# Designing a minibinder against a MarR-family regulator

This site on a MarR-family DNA-binding transcriptional regulator from Hyphomicrobiales mixes arginines, exposed backbone and nonpolar side chains. A binder has to cover the nonpolar surface while compensating the charged and polar groups for the water they lose. All structures here are models, and the effects on binding are computed estimates that no experiment has checked.

Target sequence: MASKPQDEPKKEFLGSYLPYLLNRVAREMLKGVDEKFAQHGLTVSKWRILAVLSDQGTRRFGELADLTSIEPATLSRFVSALQKEGLIRRRRSTTDARAVRIALTEHGEAVFNATLPWAGEAENRLAQGLSTTELEQLKRMLIHIYGNIHEHELTDLELNLAIETSE

Starting binder: MSKKLIEEFLKKAEESGDPDEALEWFFSLPKNVDYDLMDDLSDGAIDYIGASPEERKEIKKKITESYEKWKKKNQ

A model of the two together, with the target as the first chain:
């Protein structure tokens, strides 16, 4: 009985379990940038709200919840805080006056632009040792996996990518 | 039941003057509402806070209908 399993290297189930790997990466990937975001009164989650609004334009609350993947109760708290901080505001839609959209203020744009390089530095650190091709493949695979598990219409970004690949 | 739930939601929006407090309360309930209902609740709370009594009656009716539509879809 000298060859018992405890004396041999074992392949951990968790070490090859994709949801576990993704969760660990997601929790750690922006860790070093937290302190820099805090200088502008931001958490990573609040920064993601600004990023979505900057990239995608004005959004209704539910659209923002979809694009950020933030739990809606938490999103309510962040929207309230960001509005009180003067980084976002609510505006009526010019095409549908009954729709209220969330938009960056001029100050919110300035804060986002000031903090965007720190997110880029964080991505560079986590991508060390990956080629440009490998990183692009990883991103495409993650978009594919997200599409398998999330029932929604594609975002403008996802639609633009799909259009480009179909040509 | 749905009408009473929506009345409580709108009461919270009115009493606080903050649609986001009402939204936080509603979304803390054990319900997985879809994004369309999230939009309708958010817009409705905002509209309700500044609305006349006549407008409030219609806003409440519209939100209640949206909630019932969601509820039927998610039996």
């Amino acid at each position: 009985m000298a060859s018992k399993p405890q004396d041999e290297p074992k392949k951990e189930f968790l070490g090859s379990y994709l949801p576990y790997l993704l969760n660990r990466v997601a929790r750690e990937m922006l860790k070093g940038v937290d302190e820099k975001f805090a200088q502008h009164g931001l958490t990573v989650s609040k920064w993601r709200i600004l990023a979505v609004l900057s990239d995608q334009g004005t959004r209704r609350f539910g659209e923002l919840a979809d694009l950020t993947s933030i739990e809606p109760a938490t999103l309510s708290r962040f929207v309230s805080a960001l509005q009180k901080e003067g980084l976002i505001r609510r505006r009526r839609s010019t095409t549908d006056a009954r729709a209220v959209r969330i938009a960056l203020t001029e100050h919110g744009e300035a804060v986002f632009n000031a903090t965007l390089p720190w997110a880029g530095e964080a991505e560079n650190r986590l991508a060390q040792g990956l080629s440009t091709t490998e990183l692009e493949q990883l991103k495409r695979m993650l978009i594919h996996i997200y599409g398998n598990i999330h029932e929604h219409e594609l975002t403008d970004l996802e639609l633009n990518l799909a259009i480009e690949t179909s040509e | 039941m749905s009408k009473k739930l929506i009345e409580e939601f709108l009461k919270k929006a009115e009493e606080s003057g903050d649609p986001d407090e009402a939204l936080e309360w509603f979304f803390s309930l054990p319900k997985n509402v879809d994004y369309d209902l999230m939009d309708d609740l958010s817009d409705g709370a905002i509209d309700y806070i500044g609305a006349s009594p006549e407008e409030r009656k219609e806003i409440k009716k519209k939100i209640t209908e949206s909630y019932e539509k969601w509820k039927k879809k998610n039996q």

Binder helix 2 lies against target F61 and the stretch from P72 to S80. Helix 3 runs past target R60 to D66 and on to the strands bearing R90, R92 and V100, while helix 4 approaches target R98. Each trial edits the current lead, initially the starting binder, and is compared with it.

## Helix 2 and the arginine-rich edge

Trial 1 makes F27Y in helix 2, and predicted binding is reduced. Binder F27 rests against target F61, P72 and A73, whereas the tyrosine holds no stable contact and the binder sits differently. The added hydroxyl probably suits this nonpolar patch poorly.

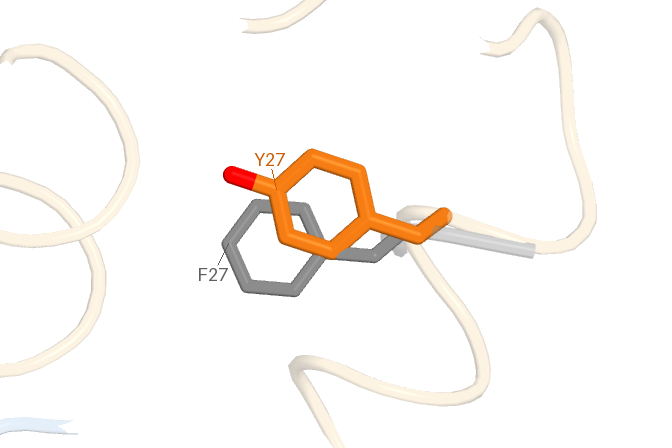
F27Y, with the old binder overlaid on the new pose, the old side chain gray and the new one orange; target residues, blue in close-ups, are too distant to appear here. Throughout, dashed lines are the polar contacts of just the one model drawn; a bond that most other predictions lack is treated as absent in the text.

In trial 2, D47Q in helix 3 leaves predicted binding essentially unchanged. A salt bridge to target R92 gives way to packing against target R98 and a hydrogen bond to its backbone. The exchange appears even, and the current lead stays.

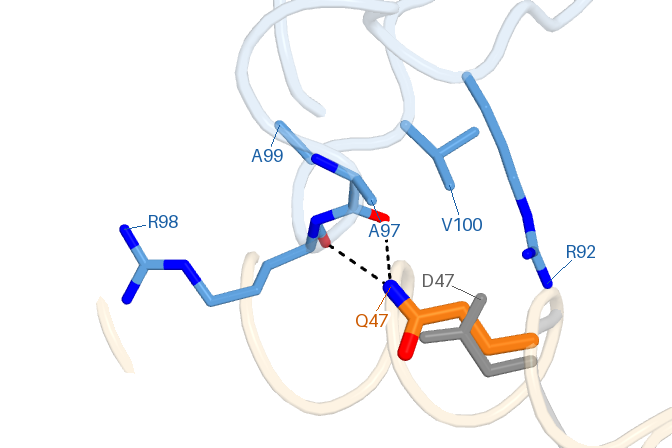
D47Q beside target R92 and A97 through V100.

Trial 3, D18S in a binder loop, ranks lower. The aspartate only grazes target S80 and K84, and serine makes no lasting contact, although binder P19 now meets target R90. Losing negative charge near a basic surface may matter, but the contacts alone do not explain the result.

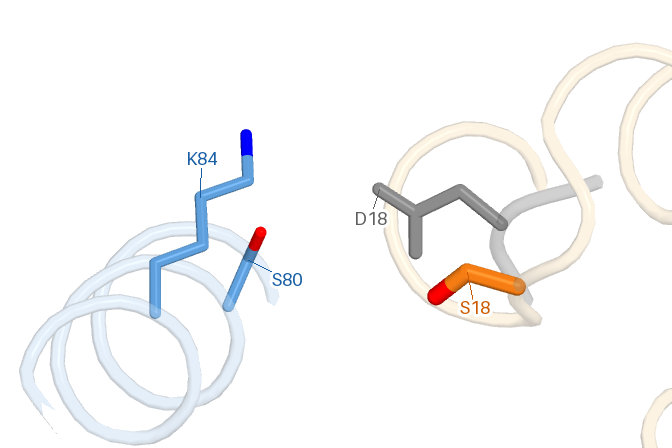
D18S with target S80 and K84.

Trial 4 combines D47Q/K62W and is predicted to bind more tightly. Binder Q47 gives up the salt bridge but lies against target R92 and R98, hydrogen bonding to the R98 backbone. In helix 4, tryptophan packs against target R98 where lysine had placed a like charge, and binder Y35 also reaches target H152. Since D47Q alone is neutral, K62W seems to make the difference in this pairing, plausibly by replacing repulsion with an aromatic face. Both edits enter the current lead.

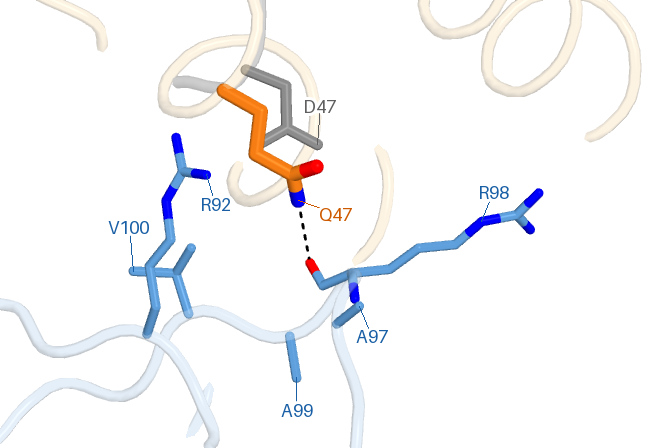
The D47Q edit of D47Q/K62W, with target R92 and A97 through V100.

## Around target F61

With S42A in trial 5, computed binding goes up. Both side chains touch target F61 from helix 3, so the likely benefit is having a plain methyl group instead of a polar hydroxyl beside the ring. A42 is carried forward.

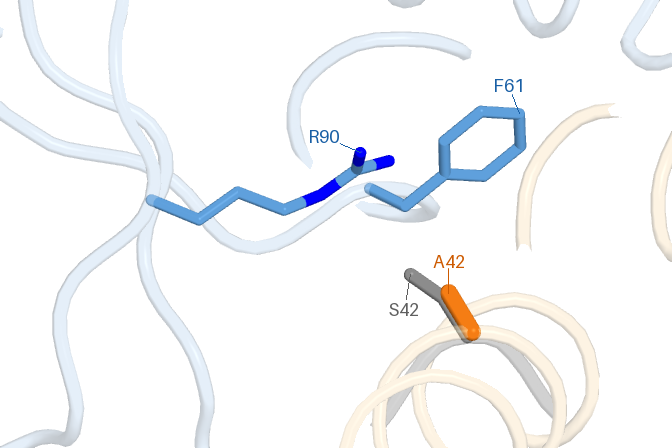
S42A with target F61 and R90.

Trial 6, D20I/L23F in helix 2, ranks far lower. In the current lead, D20 touches target S80 and forms a salt bridge with R90, while binder L23 meets target F61. The variant cannot be placed reliably on the target. Lost charge pairing or crowding could be responsible, and the two edits cannot be separated.

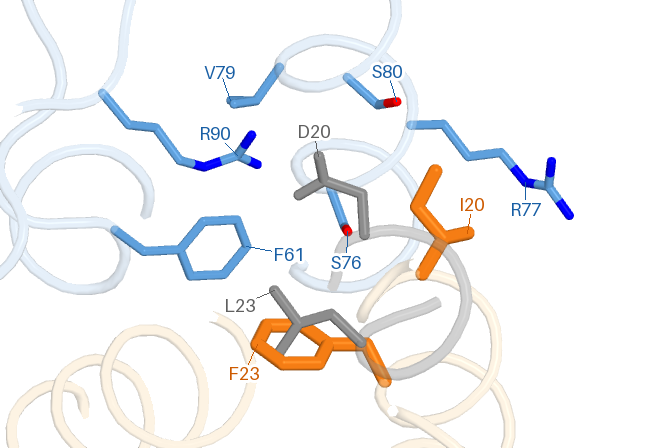
D20I/L23F with target residues including F61, S80 and R90.

L23K/Q47M, trial 7, is expected to reduce affinity sharply. No dependable binding arrangement emerges. Lysine brings charge to where leucine covered target F61, and methionine cannot reproduce glutamine's hydrogen bond to the target R98 backbone. Either or both may contribute.

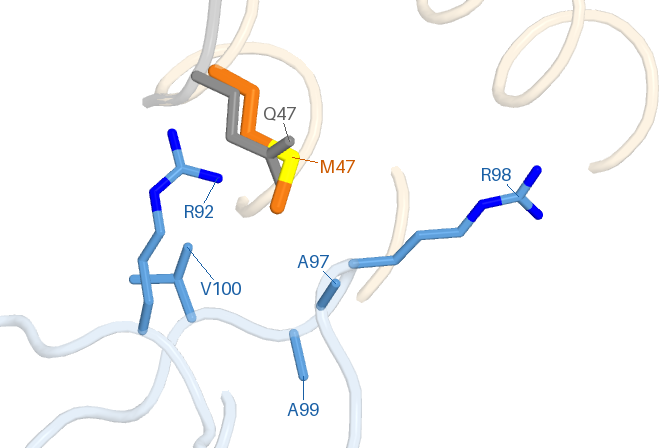
The Q47M edit of L23K/Q47M, with target R92 and A97 through V100.

Trial 8 introduces E24W in helix 2 and ranks about the same. Glutamate's salt bridge to target R77 is lost, while W24 lies against target A73 and R77 and forms a backbone hydrogen bond with S76. Binder E21 takes over the pairing with R77, which may help balance the exchange. The edit is not kept.

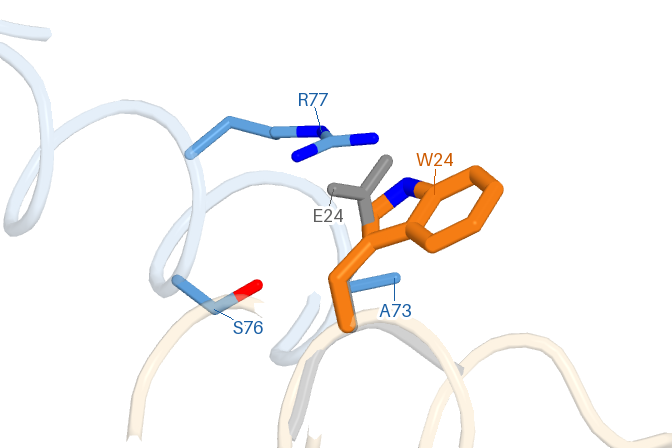
E24W with target A73, S76 and R77.

## The face spanning target R60 to A73

In trial 9, D39S/A42G in helix 3, computed binding goes down steeply. Binder D39 forms a salt bridge with target R60 and hydrogen bonds to the backbone of F61, G62 and E63, at the start of a helix. Serine still touches R60 but retains only the G62 hydrogen bond, and glycine loses the contact with target F61. This trial cannot apportion the loss between them.

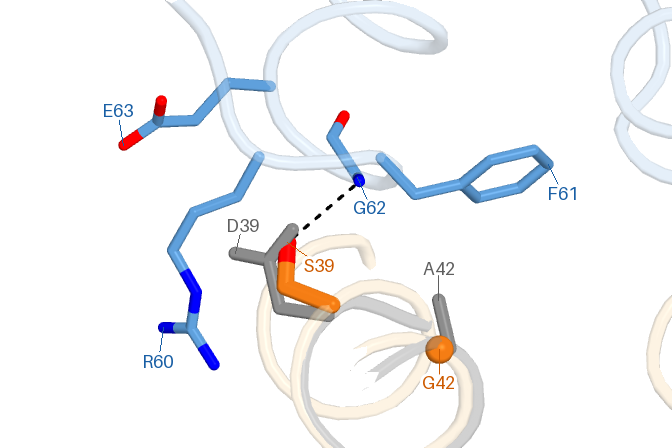
D39S/A42G with target R60, F61, G62 and E63.

Trial 10 makes A42V, which is predicted to bind much more weakly. Valine still touches target F61, but binder D39 loses its packing against target G62 and its hydrogen bond to the E63 backbone. The branched side chain probably takes too much room and shifts its neighbor.

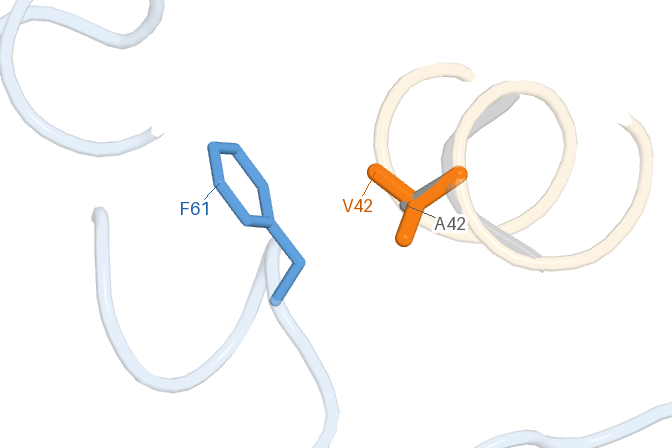
A42V next to target F61.

D39Y in trial 11 ranks far lower. The model gives no trustworthy placement for this binder. A bulky, neutral ring presumably cannot replace a compact carboxylate that engages both target R60 and the backbone of the adjoining helix.

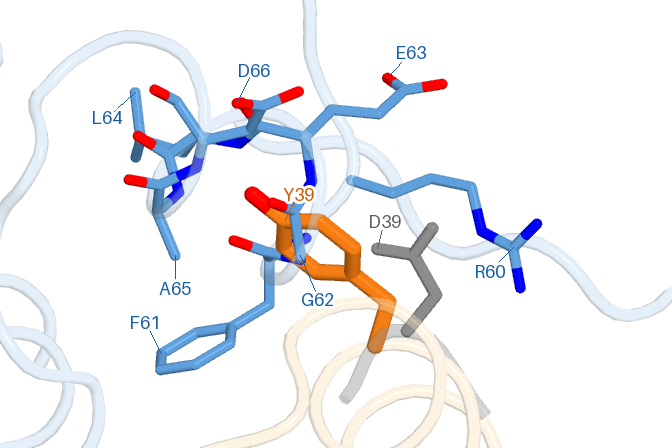
D39Y overlaid on the earlier design's pose, with target R60 through D66.

Trial 12 tests Y35N in helix 3, and predicted binding is reduced. Tyrosine spans target G62, A65, D66 and H152, whereas asparagine reaches only G62. The ring's broad coverage appears to be useful.

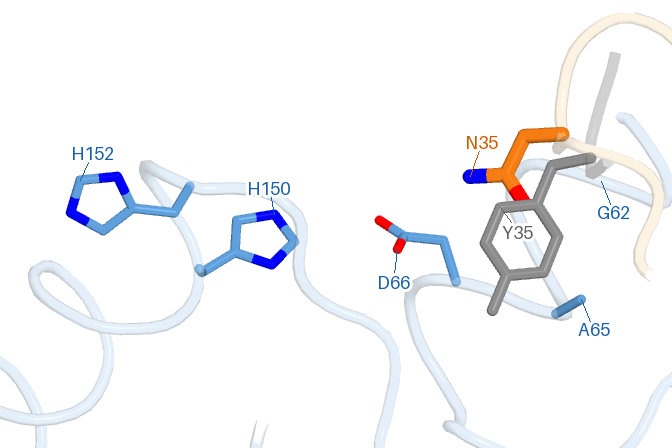
Y35N with target G62, A65, D66, H150 and H152.

Trial 13 applies F27Y to the current lead, and computed binding falls sharply. Phenylalanine's fit against target F61, P72 and A73 gives way to an uncertain pose. Together with trial 1, this suggests that the patch tolerates the hydroxyl poorly in either background.

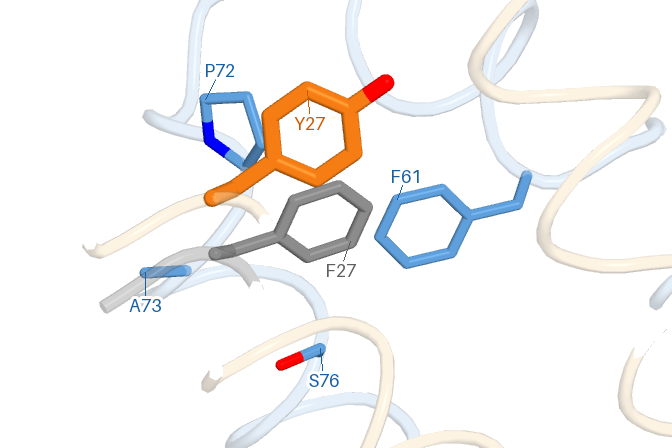
F27Y with target F61, P72, A73 and S76.

## Helix 3, from the target strands to R60

Trial 14, I46Y, is expected to enhance affinity. Tyrosine keeps isoleucine's contacts with target R90 and V100 and extends to R92, to which binder Q47 gains a hydrogen bond. An aromatic ring can lie along arginine side chains, which may explain the gain. This variant becomes the current lead.

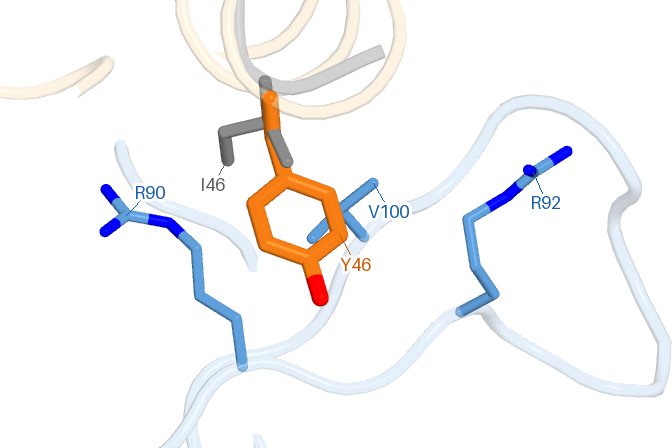
I46Y with target R90, R92 and V100.

With Y46L/Q47V in trial 15, predicted binding is greatly reduced. Leucine touches target R90 and V100 but misses R92. Valine still meets R92 but loses glutamine's contact with V100 and its hydrogen bonds to R92 and the R98 backbone. Farther away, binder D39 loses its salt bridge to target R60. The disturbance seems to spread along the helix, and neither edit can be singled out.

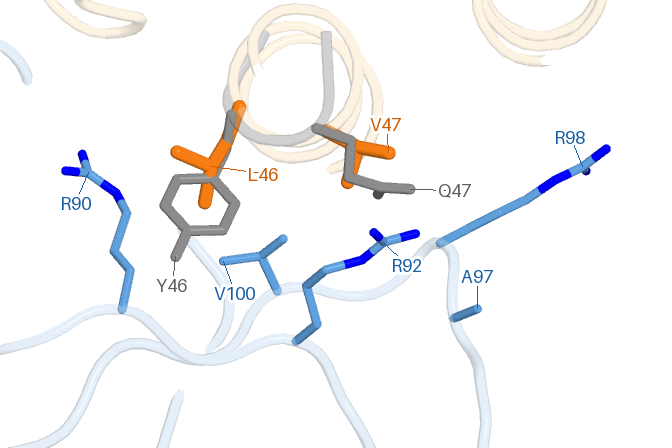
Y46L/Q47V with target R90, R92, A97, R98 and V100.

Trial 16 makes D39Q and ranks far lower. Glutamine keeps the hydrogen bond to the target G62 backbone but loses the one to E63, and neither it nor binder D40 now forms a salt bridge with target R60. New salt bridges from binder D18 to target K84 and R90 do not make up the deficit. As with the serine and tyrosine variants, the likely cause is loss of aspartate's particular length and charge.

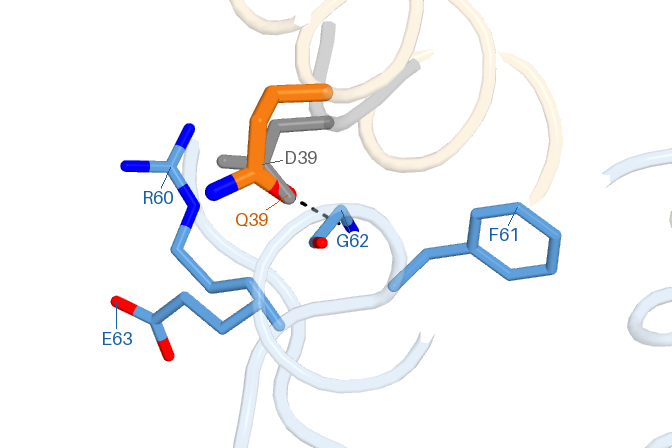
D39Q with target R60, F61, G62 and E63.

## The whole interface

The best design overall comes from trial 14 and carries S42A/I46Y/D47Q/K62W. It ranks far higher than the starting binder, and its interface is predicted with confidence.

Final binder: MSKKLIEEFLKKAEESGDPDEALEWFFSLPKNVDYDLMDDLADGAYQYIGASPEERKEIKKWITESYEKWKKKNQ

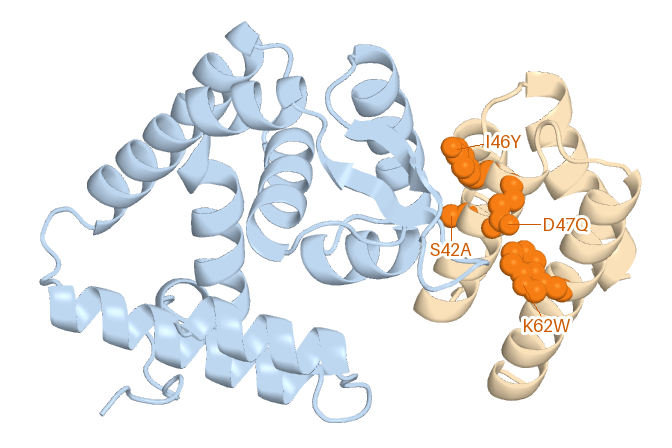
The final complex, with the target pale blue, the binder pale orange and the side chains changed by S42A/I46Y/D47Q/K62W as orange spheres.

## What this target wants from a binder

The predictions favor a close nonpolar fit around target F61, with phenylalanine at binder position 27 and alanine at 42. Binder L23 belongs to the same patch, though it is edited only in pairs. At position 39 they favor aspartate, which engages target R60 and the nearby backbone despite the like charge of target E63. Binder D40 and D43 also pair with R60 in the model, but are never varied.

Around this center, the predictions favor aromatic side chains: binder Y35 over target G62, A65 and D66, Y46 against target R90 and R92, and W62 against target R98, accompanied by a hydrogen-bonding Q47. Binder position 24 accepts glutamate or tryptophan. The acidic D18 appears worth keeping, as does D20 on less direct evidence.

The changes to avoid, by these predictions, are a hydroxyl at binder position 27, a polar or branched side chain at 42, a short replacement for Y35, and loss of the aspartate at 39.